Student: The target is a YtkA-like domain-containing protein from a Gemmatimonadales bacterium: MASFTRRRLLACGLLLLLPALSIPGCRGEAPSDDLPVRVAVSVAPTPPIVGPNRLVLDITDDQGAELEAAAVRIEGTMTHAGMVPVFDTATHQGGGRWVVPEFDFTMGGEWILIIQVELPDGREATRRHELNVVGRGAAGGAGGAR

The starting antibody Fv is: VH: EVQLVESGGGLVQPGKSLKLSCEASGFSISTSQLHWVRQAPGRGLESVAYIYDILDEIKYADAVKGRFTVSRDNAKNLLFLQMNILKSEDTAMYYCARLNWDRAYWGQGTMVTVSS VL: DIQMTQSPSSLPASLGDRVTINCQASQDIYKVLNWYQQKPGKAPKLLIYYTDKLEDGVPSRFSGSGSGRDSSFTISSLESEDIGSYYCQQFGYNPATFGPGTKLEIK

Folding the sequences together gives this model.
């Protein structure tokens, strides 16, 4: 007398492991890209002044190793509306170092440099750098302008 | 390789809405200056709107301000143009473009016809 | 928005001619001005940027000049493949704005 009683074992299969998919969203800006590109910006003179300044851009990967780009482009604009941006391209100095010899800060105040780094494979990383540019001449005086 | 592909154009009645899409490849829309540019049949090029996320800027041409809205989905690399309260003068080929001071990349365009 | 004008609107020319197209902005655009060529049914193609810089692969017979509000575009010796429409475009102020175009035709 072989009575094989099989109960429905999967009736408990309604125990879904999927919680509600409603996740509190991240409200911040999405990352612009995830490329392993870092840009260090140096400006001479220090502090930067109205007129031509030397920009030095040192480009590294996320491990700090030099990263040789194919091109480096700069857009400079101010945090206030109504200014035409200053556009330029940097000159490769070797390894990860690029220079704009005479980047023209056209007025004093808070500037944003938008730095576009084109990699040899054509991908492009974009990095934002903020700095304050000091006026010169009658309003600014040498090295101490407000 | 940089590519831009527009879609969503068509025939629509005045006062109605239409949403255009632009799929970008070869670059990230989140770090690029992107533009919608239109061209009425037999006419010149007219800027419609731009979005430049790194500066938190979105701007519209006077002719479309208040009626059109640009938006994006950065994860899918999509740019959108929501066109509301369409008028016959909005009839045009609509281009998605990546425009810079020294470079320009254009899609093939998508045609929008606003007609009763 | 920055208003752009462009002259002439139509330009019949013969092969080998020097061709000049003029463009004016409603205010100073600080040389941030580009020139595009458009063939029928095609998207515009960038030829010249920042007033006078040639895009890669553009023949040297094309040139640009200008300052302030005024810019010009020149083809030193017209070739048959140069037929099409030409647009200036300012990129100094957003939204970017275009001139009304010049249709270049064989006479």
């Amino acid at each position: 007398m072989a009575s094989f009683t099989r109960r429905r074992l999967l009736a408990c299969g309604l125990l879904l492991l999927l919680p509600a998919l409603s996740i509190p969203g991240c409200r911040g800006e999405a990352p612009s890209d995830d490329l392993p590109v870092r840009v260090a910006v140096s400006v001479a003179p220090t502090p930067p002044i109205v007129g031509p300044n030397r920009l030095v851009l040192d480009i590294t990967d996320d491990q700090g190793a030099e990263l040789e780009a194919a091109a480096v482009r700069i857009e400079g604009t101010m945090t206030h509306a109504g200014m035409v941006p200053v556009f330029d391209t940097a000159t490769h100095q070797g390894g990860g170092r690029w220079v704009v010899p005479e980047f023209d800060f056209t007025m004093g105040g808070e500037w944003i440099l938008i730095i576009q780094v084109e990699l040899p494979d054509g991908r492009e990383a974009t990095r934002r750098h903020e700095l304050n540019v000091v006026g010169r001449g009658a309003a600014g005086g040498a090295g101490g302008a407000r | 390789e940089v590519q831009l592909v527009e879609s969503g154009g068509g025939l629509v009645q005045p006062g109605k809405s239409l949403k255009l899409s632009c799929e970008a490849s070869g670059f990230s829309i989140s770090t690029s200056q992107l533009h919608w540019v239109r061209q009425a049949p037999g006419r010149g090029l007219e800027s419609v709107a731009y979005i430049y996320d790194i500066l938190d800027e979105i701007k519209y041409a006077d002719a479309v301000k208040g009626r059109f809205t640009v938006s994006r989905d950065n994860a899918k690399n999509l740019l959108f143009l929501q066109m509301n309260i369409l008028k016959s003068e909005d009839t045009a080929m609509y281009y998605c473009a990546r425009l810079n001071w020294d470079r320009a990349y254009w899609g093939q365009g998508t045609m929008v016809t606003v007609s009763s | 928005d920055i208003q752009m004008t462009q002259s002439p609107s139509s330009l019949p020319a013969s092969l080998g001619d020097r061709v000049t197209i003029n463009c004016q902005a409603s205010q100073d655009i600080y040389k941030v001005l580009n020139w595009y060529q458009q063939k029928p049914g095609k998207a515009p193609k960038l030829l010249i940027y920042y007033t006078d810089k040639l895009e890669d692969g553009v023949p040297s017979r094309f040139s640009g000049s200008g300052s302030g509000r005024d810019s010009s575009f020149t083809i030193s010796s017209l070739e048959s493949e140069d037929i099409g429409s030409y647009y200036c475009q300012q990129f100094g102020y957003n939204p970017a704005t275009f001139g009304p175009g010049t249709k270049l035709e064989i006479k």

Where does it sit?

Tutor: Across target strands bearing Arg73, Glu75, Phe87, Ile114 and Glu124, and loops around Ser32 and Val84. Numbering runs sequentially along each chain; antibody residues are marked VH or VL, and all others are the target's. Every structure and outcome here is computed, with no experiment behind it.

Student: The first trial pairs VH Tyr52→Asp with VH Ile54→Asp. The tyrosine hydrogen-bonds to Glu75 and lies against Ile114; the isoleucine touches Ile114, Thr126 and Arg128. Before I order this, is it predicted to hurt binding?

Tutor: Yes, badly, and no reliable pose emerges. Carboxylates beside acidic Glu75 and hydrophobic Ile114 are plausibly both unwelcome.

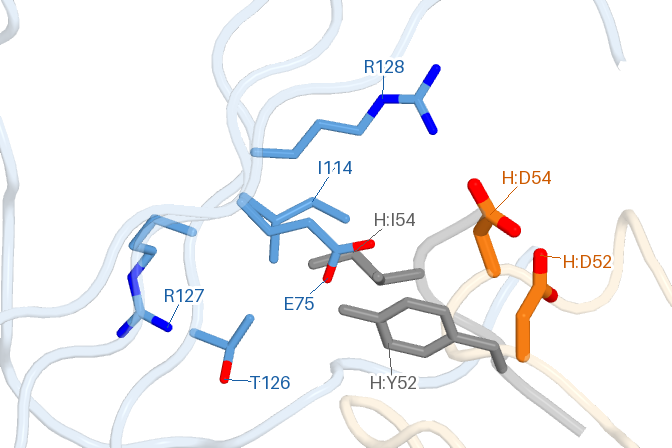
VH Tyr52→Asp and Ile54→Asp laid onto the earlier pose near Glu75, Ile114 and Arg128, with old side chains gray, new ones orange and target residues blue. Here and below, any dashes link polar atoms that lie close in one sampled model; the description keeps to bonds found in a majority of the models.

Student: Next, VH Tyr52→Asn with VH Arg103→Asp. That arginine salt-bridges Glu124, hydrogen-bonds to Gln116 and rests against like-charged Arg73. Does the model favour this pair?

Tutor: It strongly disfavours it, and cannot place the antibody with confidence. Reversing the charge facing Glu124 is a likely cause, though the tyrosine is gone too.

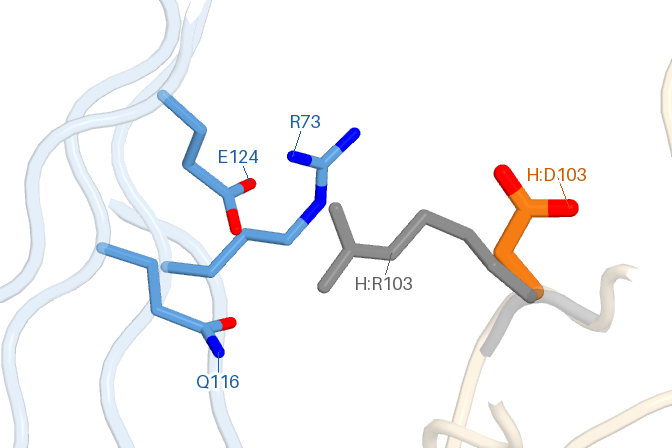
VH Arg103→Asp laid onto the earlier pose, with Arg73, Gln116 and Glu124.

Student: VL Glu55 has no steady target contact. Should VL Glu55→Ala count as a predicted gain in binding?

Tutor: Yes, it gains, and becomes the baseline. Alanine makes no steady contact either, so the contacts leave this unexplained.

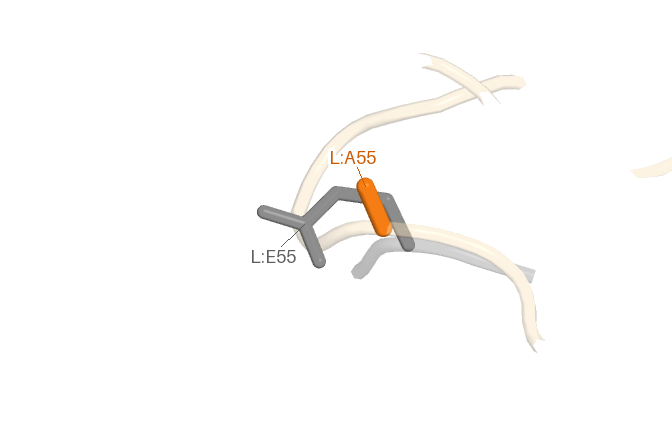
VL Glu55→Ala, with no target residue near enough to draw.

Student: Is VH Arg103→Ser alone, replacing the partner of Glu124 and Gln116, a stronger binder in the model?

Tutor: No, weaker. Serine makes no lasting contact and the pose moves. The arginine's bonds apparently outweigh any repulsion from Arg73.

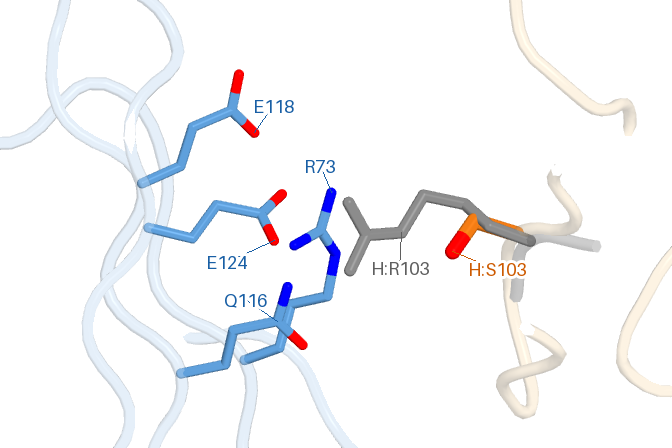
VH Arg103→Ser, with Arg73, Gln116 and Glu124.

Student: Now VH Ile54→Phe, beside Ile114 and Arg128, with VH Trp101→Leu, whose indole covers Phe87, Asp88 and Thr89. Should I expect binding to suffer?

Tutor: Yes, severely, by prediction. Phenylalanine keeps nearby packing but loses the backbone hydrogen bond to Arg128, and leucine misses Thr89. Despite new hydrogen bonds elsewhere, VH Tyr52 releases Glu75, and VH Leu55 leaves Thr77 and Ile112. Either size change could be spoiling the fit.

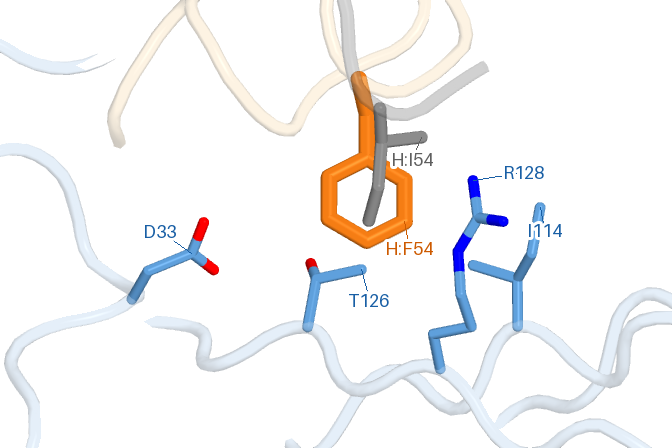
VH Ile54→Phe, with Ile114, Thr126 and Arg128.

Student: What about VH Tyr52→Arg, at the hydrogen bond to Glu75, with VL Tyr30→Ser, where the ring rests on Val84? Favoured or disfavoured?

Tutor: Favoured in the prediction, so both enter the baseline. Arginine salt-bridges Glu75, while serine only grazes Val84. The pose shifts, bringing VH Thr31 against Asp33 and letting VL Tyr50 hydrogen-bond to Phe87's backbone. The charge pairing is a plausible reason, but neither mutation is isolated.

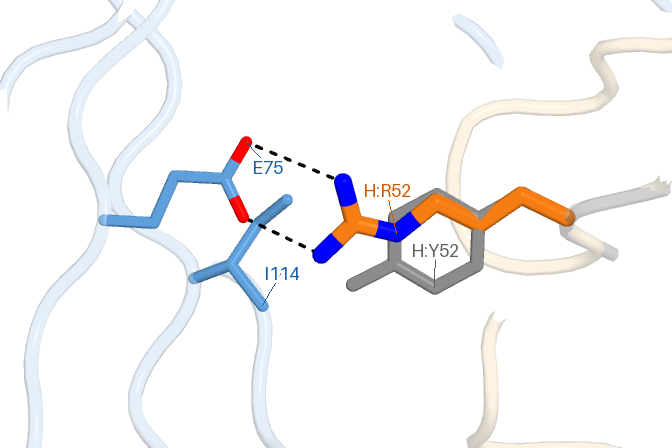
VH Tyr52→Arg, with the old binder laid onto the new pose beside Glu75 and Ile114.

Student: VH Ile54→Val alters the contact with Ile114, Thr126 and Arg128, and VL Thr51→Ala changes a residue without steady contacts. Is that a computed gain?

Tutor: No, it is neutral, and the baseline stands. Valine loses packing on Arg128 but keeps its backbone hydrogen bond and touches Ile114 and Thr126; alanine stays off the target. A similar branched hydrophobe seems adequate.

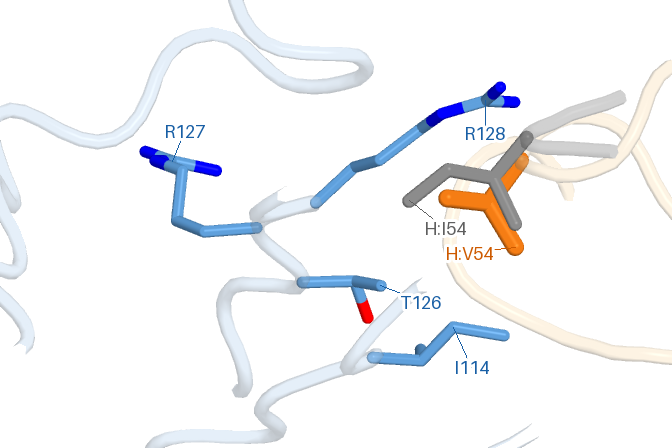
VH Ile54→Val, with Ile114, Thr126 and Arg128.

Student: Take VH Trp101→Phe, over Phe87, Asp88 and Thr89, plus VL Ser30→Met, at the edge of Val84. Is predicted binding stronger?

Tutor: No, weaker. Methionine packs against Val84, but phenylalanine touches Arg73 and Phe87, abandoning Asp88 and Thr89. The smaller ring may cover too little of that strand.

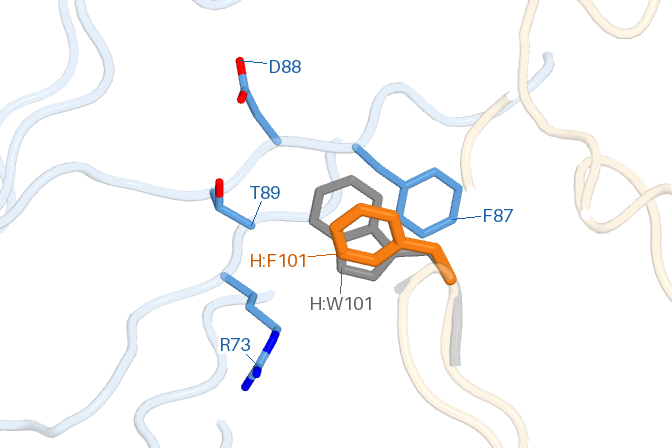
VH Trp101→Phe, with Arg73, Phe87, Asp88 and Thr89.

Student: VH Arg103 still engages Glu124, Gln116 and Arg73. Before I order VH Arg103→Gly, is it expected to hurt?

Tutor: Yes, predicted binding drops sharply. Those contacts vanish, as does VL Tyr50's hydrogen bond to Phe87. As with serine, nothing replaces the long cationic side chain, and glycine may also loosen the loop.

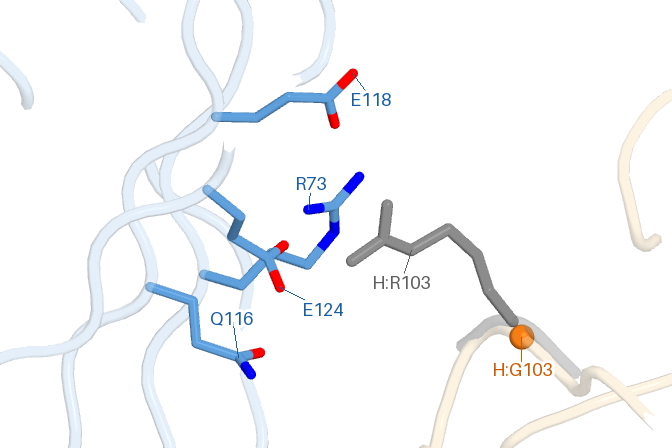
VH Arg103→Gly, with Arg73, Gln116 and Glu124.

Student: Does the model favour VH Ile54→Lys with VH Arg98→Val? The isoleucine sits on Ile114, Thr126 and Arg128, and the arginine salt-bridges Glu124.

Tutor: It disfavours them. Lysine hydrogen-bonds to Thr126's backbone, but leaves Ile114 and approaches positive Arg127. Valine loses the salt bridge. Both could contribute.

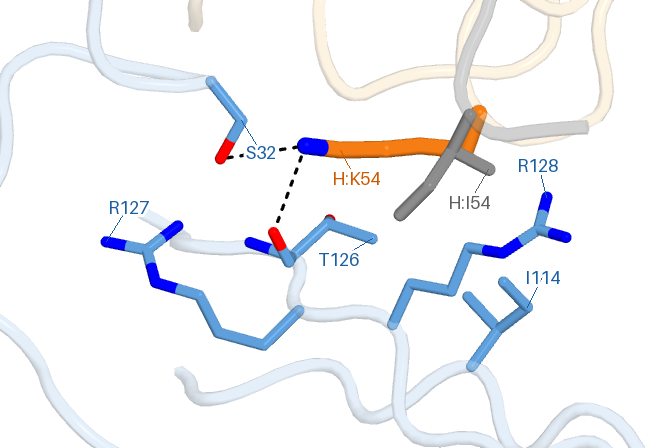
VH Ile54→Lys, with Ile114, Thr126, Arg127 and Arg128.

Student: Is VH Arg98→Phe alone, at that same Glu124 bridge, a predicted gain?

Tutor: No, a loss. The ring finds no steady partner, although VH Asn100 gains a hydrogen bond to Gln116. Alongside the valine variant, this suggests the position needs its charge.

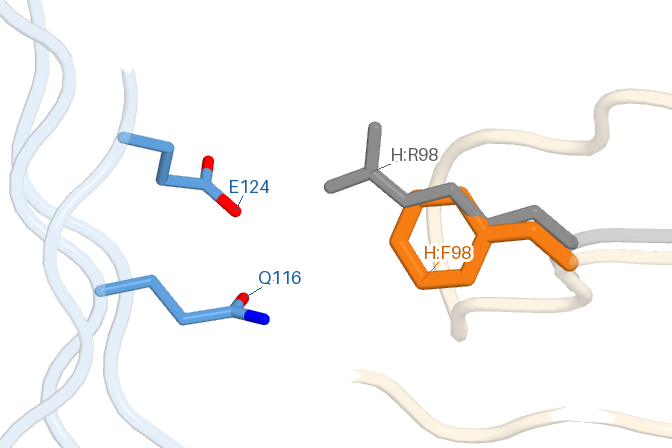
VH Arg98→Phe, with Gln116 and Glu124.

Student: VL Val32 touches Val84 and Phe87, while VL Asn94 has no steady contact. Is VL Val32→Asn with VL Asn94→Gln modelled as stronger?

Tutor: Yes, stronger, and both join the baseline. The asparagine gives up Phe87, keeps Val84 and hydrogen-bonds to Pro85's backbone. Satisfying an exposed carbonyl probably helps, though the glutamine, still without contacts, could act indirectly.

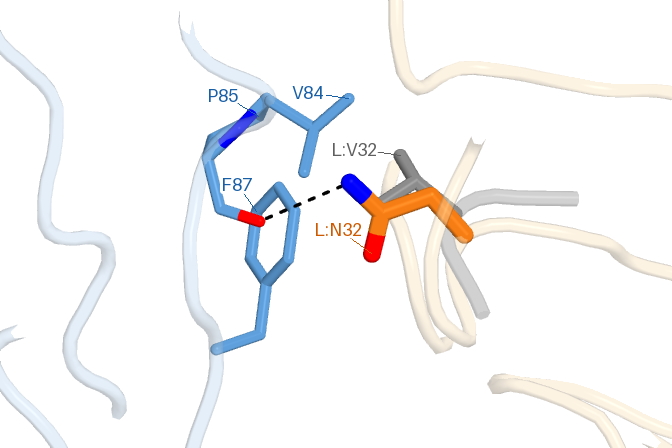
VL Val32→Asn, with Val84, Pro85 and Phe87.

Student: VL Ile29 just brushes Val84. Would VL Ile29→Asp hurt predicted binding?

Tutor: No, it is essentially neutral and is not kept. Aspartate brushes Val84 too, probably too lightly for its charge to matter.

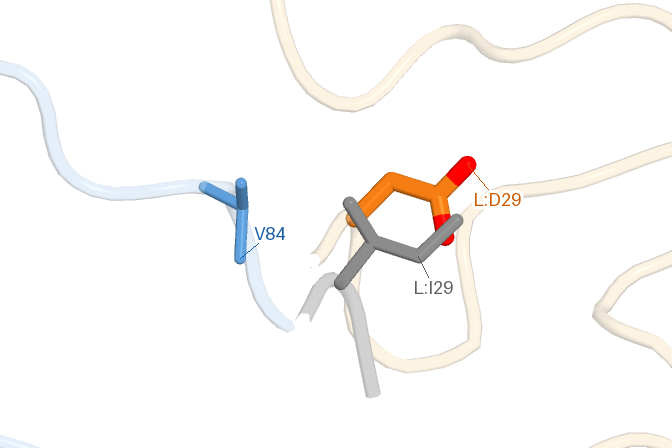
VL Ile29→Asp, with Val84.

Student: Consider VH Thr31→Val, against Asp33 and Thr126, with VL Tyr50→Arg, where tyrosine packs against Phe87 and bonds to its backbone. Which way does the prediction go?

Tutor: Against them. Valine adds Pro31 and Ser32, and some packing appears elsewhere, but arginine hardly reaches Phe87. Losing the tyrosine's ring and hydrogen bond may outweigh those additions.

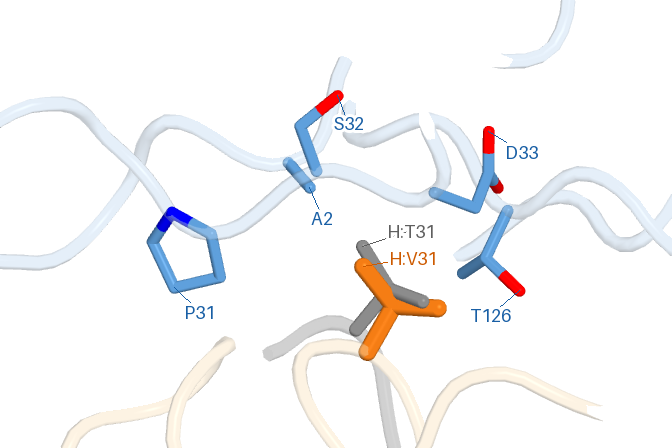
VH Thr31→Val, with Pro31, Ser32, Asp33 and Thr126.

Student: VH Leu99→Glu changes a residue without steady contacts, and VL Phe91→Leu one resting on Phe87. Is this a modelled gain?

Tutor: No, binding falls. Glutamate finds no partner, and leucine leaves Phe87, only skimming Pro85. In the shifted pose, VH Asn100 bonds to Gln116 and Glu124, but VH Arg103 loses Gln116 and Arg73. Lost aromatic packing or added negative charge could be responsible.

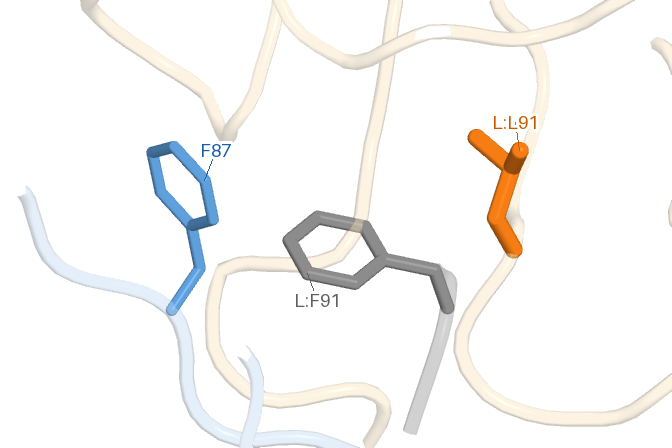
VL Phe91→Leu, with Phe87.

Student: VL Asn32 and VL Tyr50 hydrogen-bond to the backbones of Pro85 and Phe87, respectively. Is VL Asn32→Ile with VL Tyr50→Met expected to bind more strongly?

Tutor: No, more weakly. Isoleucine packs against Val84, Pro85 and Phe87, and methionine against Phe87, but both hydrogen bonds disappear. Hydrophobic contact seems a poor substitute along this exposed backbone.

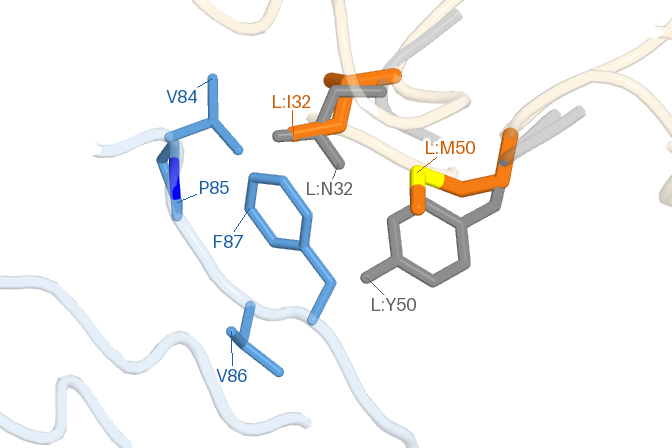
VL Asn32→Ile and Tyr50→Met, with Val84, Pro85 and Phe87.

Student: And VL Ile29→Met, at that faint Val84 contact? Does it hurt in the model?

Tutor: No, it is about level, so the baseline stays. Methionine remains marginal, while VH Ser30 picks up Pro31. As with aspartate, the position seems too peripheral to matter much.

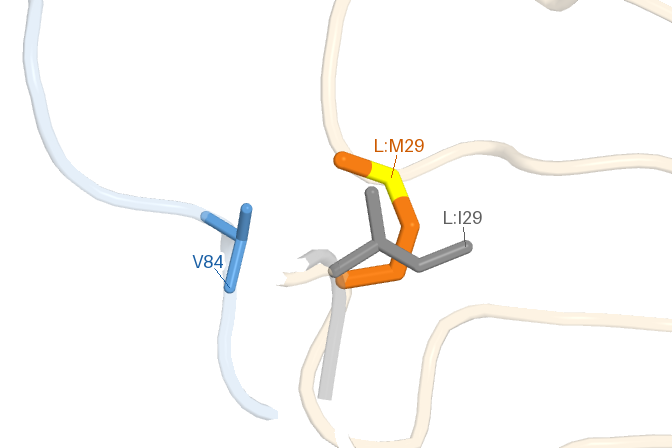
VL Ile29→Met, with Val84.

Student: Which design comes out best?

Tutor: The one carrying VH Tyr52→Arg and VL Tyr30→Ser, Val32→Asn, Glu55→Ala and Asn94→Gln. Its predicted binding is far better than at the start, with a confidently modelled interface. Its sequence is: VH: EVQLVESGGGLVQPGKSLKLSCEASGFSISTSQLHWVRQAPGRGLESVAYIRDILDEIKYADAVKGRFTVSRDNAKNLLFLQMNILKSEDTAMYYCARLNWDRAYWGQGTMVTVSS VL: DIQMTQSPSSLPASLGDRVTINCQASQDISKNLNWYQQKPGKAPKLLIYYTDKLADGVPSRFSGSGSGRDSSFTISSLESEDIGSYYCQQFGYQPATFGPGTKLEIK

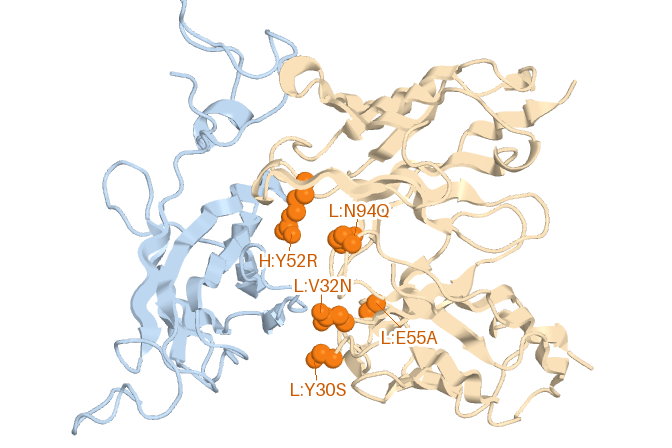
The final complex, target pale blue and binder pale orange, with side chains that differ from the start as orange spheres.

Student: So what does this target want?

Tutor: The predictions favour complementary charges: VH Arg98 and Arg103 at Glu124, and probably VH Arg52 at Glu75. VH Asp102 pairs with Arg73, though no trial varies it. The patch around Ile114 suits aliphatic side chains, with isoleucine or valine at VH 54 beside VH Leu55. Around Phe87, the favoured designs keep aromatics at VH Trp101, VL Phe91 and VL Tyr50, and offer hydrogen bonds to the backbone through that tyrosine and VL Asn32.

The clearest thing to avoid is removing either arginine facing Glu124. Evidence from paired mutations also argues against acid near Glu75, charge or bulk at VH 54, shrinking VH Trp101, and trading backbone hydrogen bonds for hydrophobic packing.